# Nanobody swaps against a Loigolactobacillus NfeD-like protein

The target was an NfeD-like C-terminal domain-containing protein from Loigolactobacillus.

Target sequence, possibly a single domain: MNQSLDARLLGRHFIIDQTNEQGTISFFGIFYHFVANEPLKLGDEVVITAVTAEHLTVTKAESLLKF

Starting nanobody, numbered sequentially along the chain: EVQLVESGGGVVQPGGSLRLSCAASGFTSDLALDHWVRQAPGKGPEWVSSIFVDDGHTLYADSVKGRFTISRDNSKNTLYLQMNSLRPEDTALYYCARTVLIPIPGTGVKPGTDYSSQGTLVTVSS

Predicted starting complex, target first:
């Protein structure tokens, strides 16, 4: 994997929709698997918060707030 | 280093409109999202809306969709909330907040969120 390209993914956001609901998203022509530590549904906006060799980790945008 | 100061609250009748502002003095370029949050009397904080700084994409709680509009003026480093068709249940103290994404060891980030300290009161009553 290109480590500088992977670092550019941190902080990017996307909507969970029919094209990626199976857990795969494309950036720069590369397909990535993604996981979350929270339930996701169609229409959720997520932010990429970690990258590993196996997958991206995404977090719902609204989960970035602390109360 | 950065202070967030909100304004624009007041008393309005149901169906009325208000425009809230949140100005930042001093700024860093690590900002990822701006948010509006509200706290109604006797209730916990409730997320209202967010805007991504990079592309202006907006998010809204279901309770305000179609009535509220979040926006930013980047030249003034100012966040806005246009509130239309206000209802009594919108009565709350409104805060602005900012999220930066802080790098951590490895290839990850941790969110850091700062809230305004005072809030601006919106009261919707007949």
């Amino acid at each position: 994997m290109n480590q500088s390209l992977d670092a550019r993914l941190l902080g990017r956001h996307f909507i969970i929709d029919q094209t990626n609901e199976q857990g795969t998203i494309s950036f720069f022509g590369i397909f990535y698997h993604f996981v979350a530590n929270e339930p996701l549904k169609l229409g959720d906006e997520v932010v990429i918060t970690a990258v590993t060799a196996e997958h991206l980790t995404v977090t719902k945008a609204e989960s970035l707030l602390k109360f | 280093e950065v202070q967030l100061v909100e304004s624009g609250g007041g008393v309005v009748q149901p169906g009325g409109s208000l425009r809230l502002s949140c100005a930042a003095s001093g700024f860093t370029s690590d900002l990822a999202l701006d948010h509006w949050v509200r706290q109604a009397p006797g209730k916990g904080p409730e997320w209202v809306s967010s805007i991504f700084v990079d592309d202006g994409h907006t998010l809204y709680a279901d309770s305000v969709k179609g009535r509220f509009t979040i926006s930013r003026d980047n030249s003034k480093n100012t966040l806005y909330l246009q509130m239309n068709s206000l209802r009594p249940e919108d009565t709350a103290l409104y805060y602005c907040a900012r999220t930066v994404l802080i790098p951590i060891p490895g290839t990850g980030v941790k969110p850091g969120t700062d809230y305004s300290s005072q809030g601006t009161l919106v009261t919707v009553s007949s």

All structures and effects on binding described here were computed, not measured.

## Step 1: L59N

The swap L59N, just past the binder's CDR2, ranked lower than the starting design, which remained the baseline. Leu59 had rested against the target's Glu45. Asparagine is similar in size but polar, and may have been a poorer partner for the carbon stem of that glutamate. The variant could not be placed reliably on the target, so its contacts were unknown.

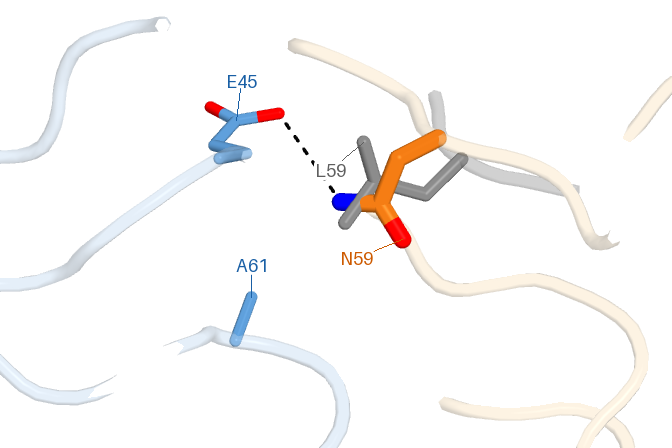
L59N beside the target's Glu45 and Ala61, with the old side chain gray, the new one orange and target residues blue. In every panel, a dashed line is a polar contact in that particular model; the text counts only contacts that most of the models share.

## Step 2: D55L, L101Y and T107E

Together, D55L in CDR2 and L101Y and T107E in CDR3 scored below the baseline. The binder's Asp55 had hydrogen-bonded to target His13, which a leucine side chain cannot do. Leu101 had only grazed target Gly11 and Val47, while Thr107 had lain against target Val51 and hydrogen-bonded to its backbone. Glutamate may have fitted that spot poorly, but no dependable pose emerged and no single swap could be blamed.

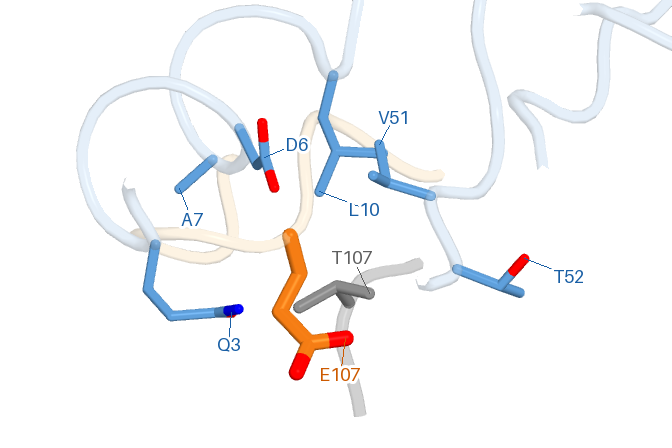
T107E near target Leu10, Val51 and Thr52, with the variant laid onto the baseline pose.

## Step 3: L33W, D54T, P111M and T113V

The combination of L33W, D54T, P111M and T113V underperformed the baseline in silico. In CDR1, Leu33 had brushed target Ala61 and Leu64, where tryptophan would need much more room. The binder's Asp54 had hydrogen-bonded to target His13, and its Pro111 and Thr113 had met target Leu64 through packing and a hydrogen bond to the backbone, respectively. Losing the aspartate's charge, the proline's rigidity or the threonine's hydroxyl could each have mattered, but the new pose was too uncertain to tell.

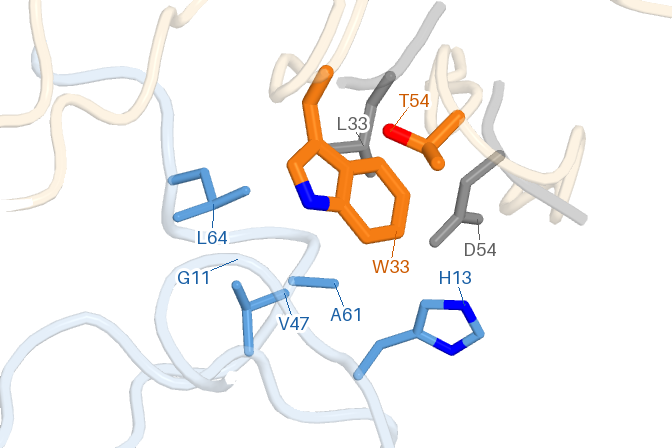
L33W and D54T with target His13, Val47, Ala61 and Leu64.

## Step 4: F52M

On its own, F52M was predicted to be damaging. Phe52, in the binder's CDR2, had contacted a patch formed by target His13, Glu45, Val47 and Ala61. Methionine keeps the hydrophobic character but trades a flat, rigid ring for a flexible chain. The ring's shape therefore seemed to matter here, although there was no trustworthy model of where the methionine lay.

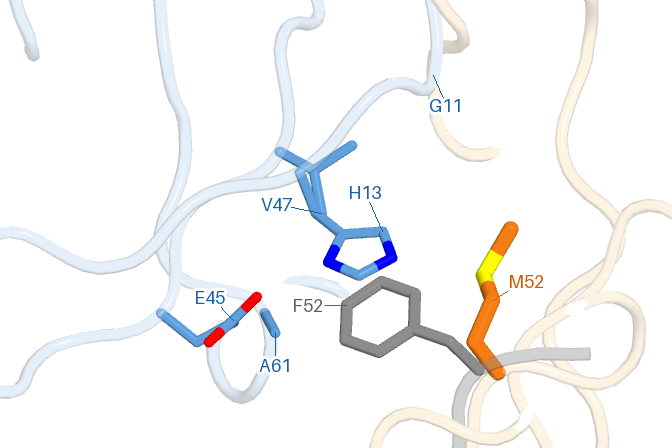
F52M overlaid on the baseline pose among target His13, Glu45, Val47 and Ala61.

## Step 5: L59Y, T107F and V109Y

A variant carrying L59Y, T107F and V109Y ranked worse than the baseline. The binder's Val109 had nestled against target Leu10 and Thr49, and its backbone had paired with that of Thr49. With binder Thr107 bonded to target Val51, this laid CDR3 along a target strand. Aromatic rings may have crowded that pairing, or the contact between binder position 59 and target Glu45. The variant's placement was unresolved.

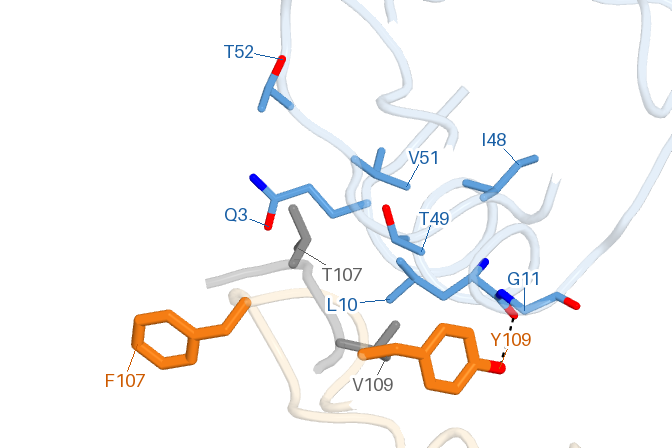
V109Y and T107F near target Leu10, Thr49 and Val51.

## Step 6: D55F, V109E and T113F

With D55F, V109E and T113F, the design scored far below the baseline. The phenylalanines replaced binder residues that had hydrogen-bonded to target His13 and to the backbone of target Leu64. Glutamate brought a charge to the position where valine had met the target's nonpolar Leu10. These mismatches may have added up, though no reliable pose was available to show it.

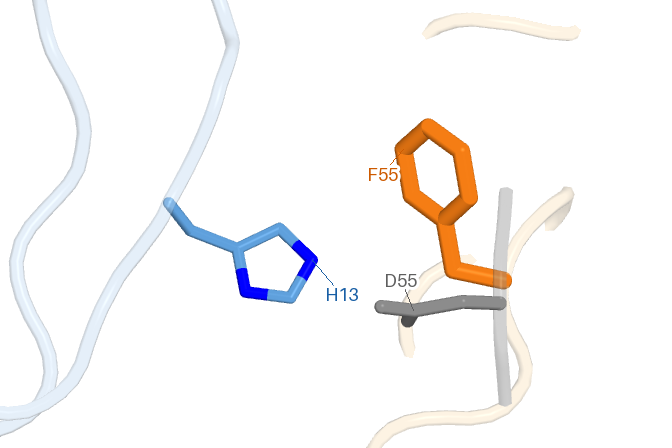
D55F beside target His13, with the variant superimposed on the baseline pose.

## Step 7: F52M, T99K, G108P and P111S

The swaps F52M, T99K, G108P and P111S ranked far lower than the baseline. F52M had already underperformed alone, and the larger drop suggested a further cost in CDR3. There, Thr99 had lightly touched target Leu64 and Leu65, an unpromising setting for lysine. Gly108 had skimmed target Leu10, Thr49 and Ala50, and Pro111 had leaned on target Leu64. Adding one proline and removing another could have reshaped the loop, but the complex was not modelled with confidence.

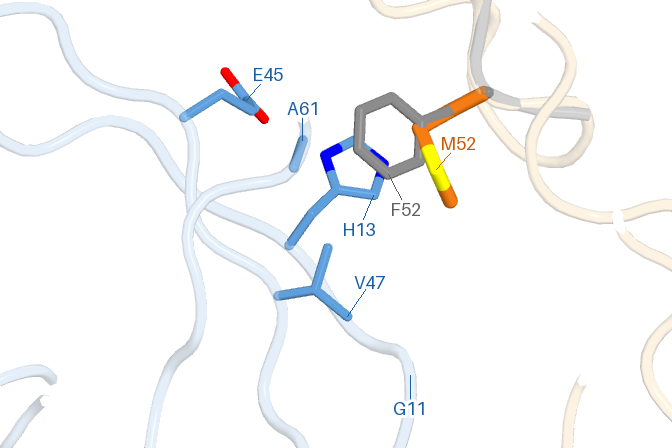
F52M from this variant, laid onto the baseline pose near target His13, Glu45, Val47 and Ala61.

## Step 8: F52T, D55R, H57F and L101N

Combining F52T, D55R, H57F and L101N was predicted to be highly damaging. Much of the binder's CDR2 face changed at once. Threonine removed the ring at position 52, arginine reversed the charge next to target His13, and phenylalanine could not reproduce the hydrogen bond from His57 to target Glu45. L101N also turned a marginal hydrophobic contact polar. Without a credible pose, the share of each swap stayed unknown.

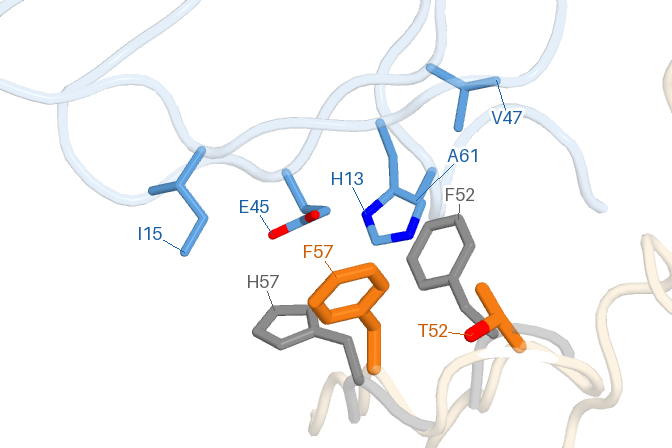
H57F and F52T superimposed on the baseline pose, with target His13, Ile15, Glu45 and Val47.

## Step 9: L59V

The single swap L59V outperformed the starting design in silico and became the baseline. Valine sat against target Glu45 as leucine had, and elsewhere the binder's Tyr115 gained contact with target Phe67. Set beside L59N, the result suggested that a compact nonpolar side chain suited this position. Valine's preference for β-strands may have helped, since the unchanged local contact did not explain the gain.

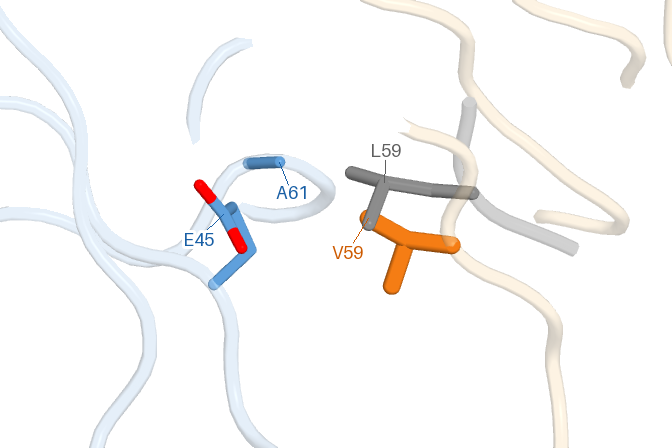
L59V next to target Glu45 and Ala61.

## Step 10: L101Y

Made alone on the new baseline, L101Y ranked worse. Tyrosine pressed against target Val47 and Leu64, whereas leucine had scarcely reached the target. However, the binder's Thr107 lost its hydrogen bonds to the backbone of target Val51, and its Trp47 lost contact with target Leu65. The larger ring apparently gained local packing at the expense of more useful interactions elsewhere.

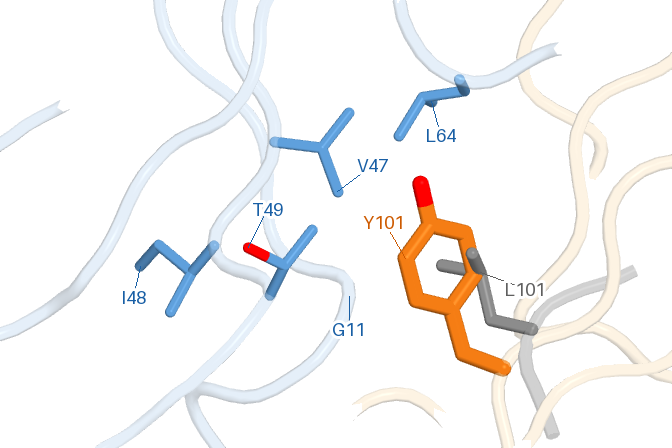
L101Y among target Gly11, Val47, Thr49 and Leu64.

## Step 11: V59L, G108N and D114N

The reversion V59L, joined by G108N and D114N, scored far below the baseline. In a shifted pose, the binder's Leu59 touched target Glu45 and Ala61, and Asn108 found no stable partner. Asn114, unlike the aspartate before it, hydrogen-bonded to the backbone of target Leu64 and lay against Leu65. Binder Ala97 and Leu101 also settled against target Leu65 and Gly11, respectively.

Those gains were perhaps outweighed by the losses. Binder Asp54 no longer bonded to target His13, Thr107 lost its backbone pairing with target Val51, and Trp47 came away from target Leu65.

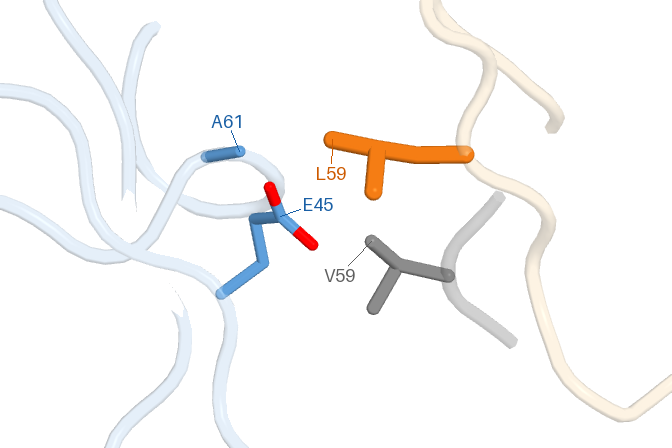
V59L beside target Glu45 and Ala61.

## Step 12: G108N, V109T, G112P and D114N

The CDR3 swaps G108N, V109T, G112P and D114N ranked higher than the baseline and were carried forward with Val59. The pose moved, bringing the binder's Asn108 against target Thr52 and Pro112 against target Thr49. Thr109 gave up valine's backbone pairing with Thr49, but touched target Leu10 and Ala50 and hydrogen-bonded to the backbone of Val51. Asn114 again engaged target Leu64 and Leu65.

Elsewhere, binder Leu31, His35 and Ala97 gained contact with target Leu10, Leu64 and Leu65, respectively. Phe52 parted from target Glu45 and Ala61, and Trp47 from target Leu65. Both asparagines had also appeared in step 11, so the different outcome probably owed something to Val59, Thr109 or Pro112.

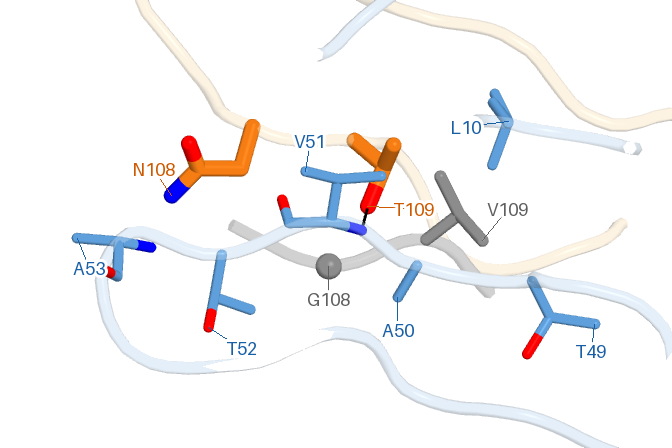
V109T and G108N along target Thr49 to Ala53, with the old binder laid onto the new pose.

## Step 13: H35I

The swap H35I underperformed the new baseline by a wide margin in silico. His35, at the end of the binder's CDR1, had supported target Leu64 and Leu65. Isoleucine might seem a natural partner for leucines, but it is branched close to the backbone and lacks histidine's flat ring and polar nitrogens. Shape or hydrogen bonding may have counted for more than hydrophobicity, though the variant gave no reliable pose to check.

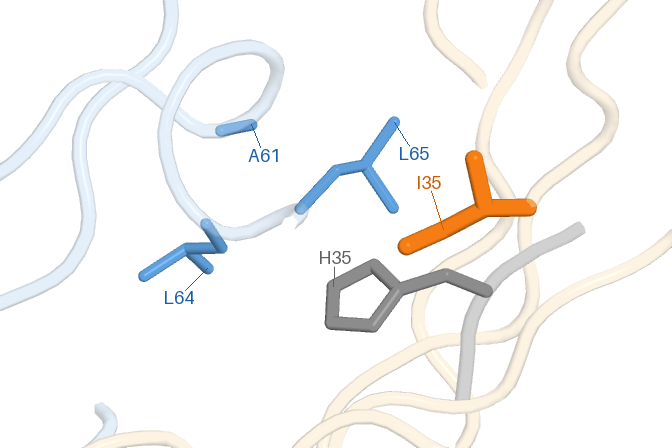
H35I with target Ala61, Leu64 and Leu65.

## Step 14: L101V

Shortening a CDR3 side chain with L101V ranked far worse than the baseline. By this stage the binder's Leu101 rested on target Leu10 and Thr49. Valine met target Gly11 instead, the pose changed, and binder Leu31 also lost hold of Leu10. Since tyrosine had ranked lower on an earlier baseline, leucine seemed to offer enough reach without excess bulk.

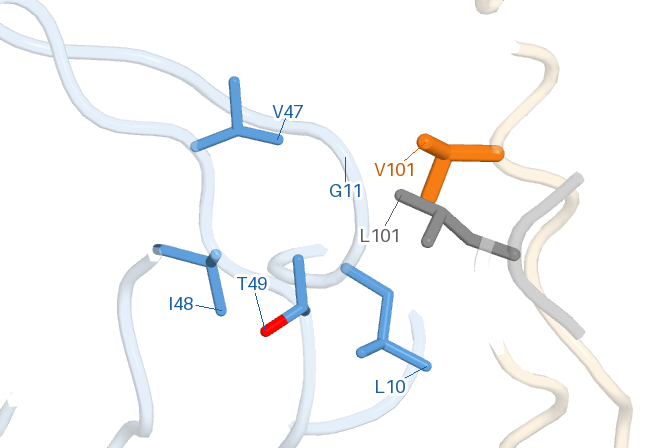
L101V near target Leu10, Gly11 and Thr49.

## Step 15: K110L, P111K and T113E

As a group, K110L, P111K and T113E were predicted to be advantageous, and all entered the baseline. None of the outgoing residues had a lasting target contact in the preceding pose. The binder's new Leu110 lay against target Leu10 and paired its backbone with that of target Thr49, while Lys111 and Glu113 had no steady partners.

The pose shifted again, and binder Leu33, Phe52 and Leu101 picked up target Ala61, Glu45 and Leu64, respectively. The contacts that binder Leu31, His35 and Ala97 had gained in step 12 disappeared. Leu110 offered the most visible explanation for the improvement, but K110L was never tested alone.

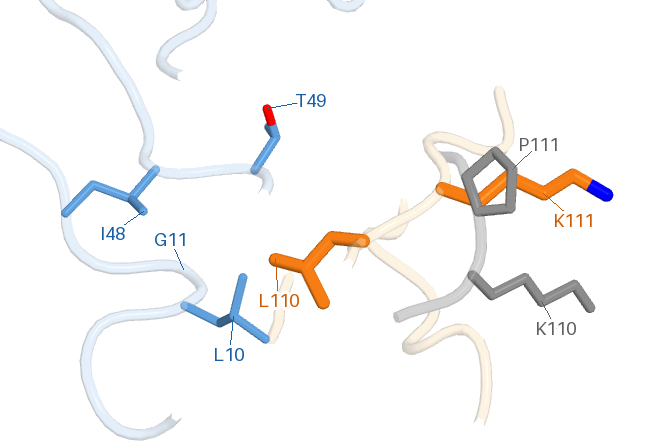
K110L and P111K near target Leu10, Gly11 and Thr49, with the old binder laid onto the new pose.

## Step 16: L110F

The swap L110F scored below the baseline, so leucine stayed. Phenylalanine kept both the contact with target Leu10 and the backbone bond to target Thr49, and it also reached target Gly11. The contacts therefore did not account for the drop. A rigid ring may simply have fitted less comfortably beside the strand.

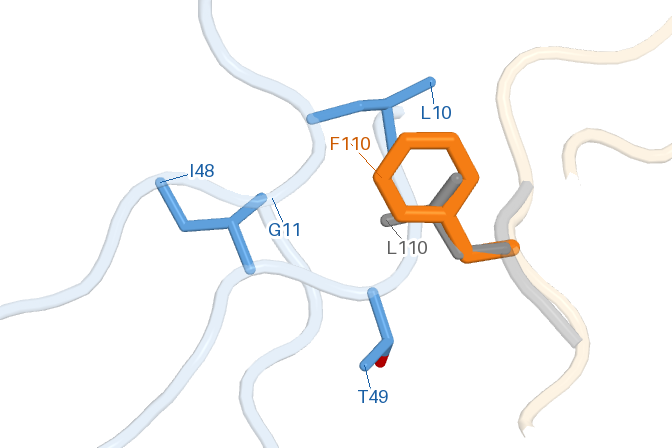
L110F with target Leu10, Gly11, Ile48 and Thr49.

## The resulting design

The best design was that of step 15, carrying L59V, G108N, V109T, K110L, P111K, G112P, T113E and D114N. It ranked far higher than the start, and its interface was predicted with moderate confidence.

Final sequence: EVQLVESGGGVVQPGGSLRLSCAASGFTSDLALDHWVRQAPGKGPEWVSSIFVDDGHTVYADSVKGRFTISRDNSKNTLYLQMNSLRPEDTALYYCARTVLIPIPGTNTLKPENYSSQGTLVTVSS

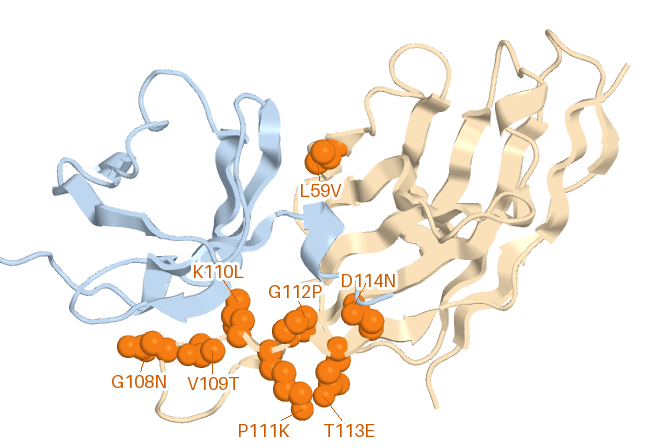
The whole final complex, with the target pale blue, the binder pale orange and side chains that differ from the start as orange spheres.

## What the predictions favored

Along the target strand from Thr49 to Val51, the predictions favored backbone pairing with CDR3. The binder's Asn108 paired with target Val51 and Leu110 with target Thr49, while Thr109 covered target Ala50. Beside target Leu10, leucine was preferred to phenylalanine at position 110. The retained CDR3 swaps arrived in groups, so the evidence supported them only as sets.

At target His13, Glu45 and Val47, the favored binder had an aromatic Phe52, hydrogen-bonding side chains at 55 and 57, and a small nonpolar Val59. Single swaps supported only the choices at 52 and 59.

Around target Leu64 and Leu65, the predictions favored keeping the binder's His35 and Leu101, with Leu33 and Thr99 adding packing and Asn114 bonding to the target backbone. Binder Val37 and Pro45 met target Phe67, and Trp47 met target Glu62, but these framework positions were never varied.

The single swaps most strongly disfavored were H35I and L101V, followed by F52M, L59N, L101Y and L110F. Extra bulk deserved particular caution, since aromatic rings at binder positions 101 and 110 added local contacts and still ranked lower.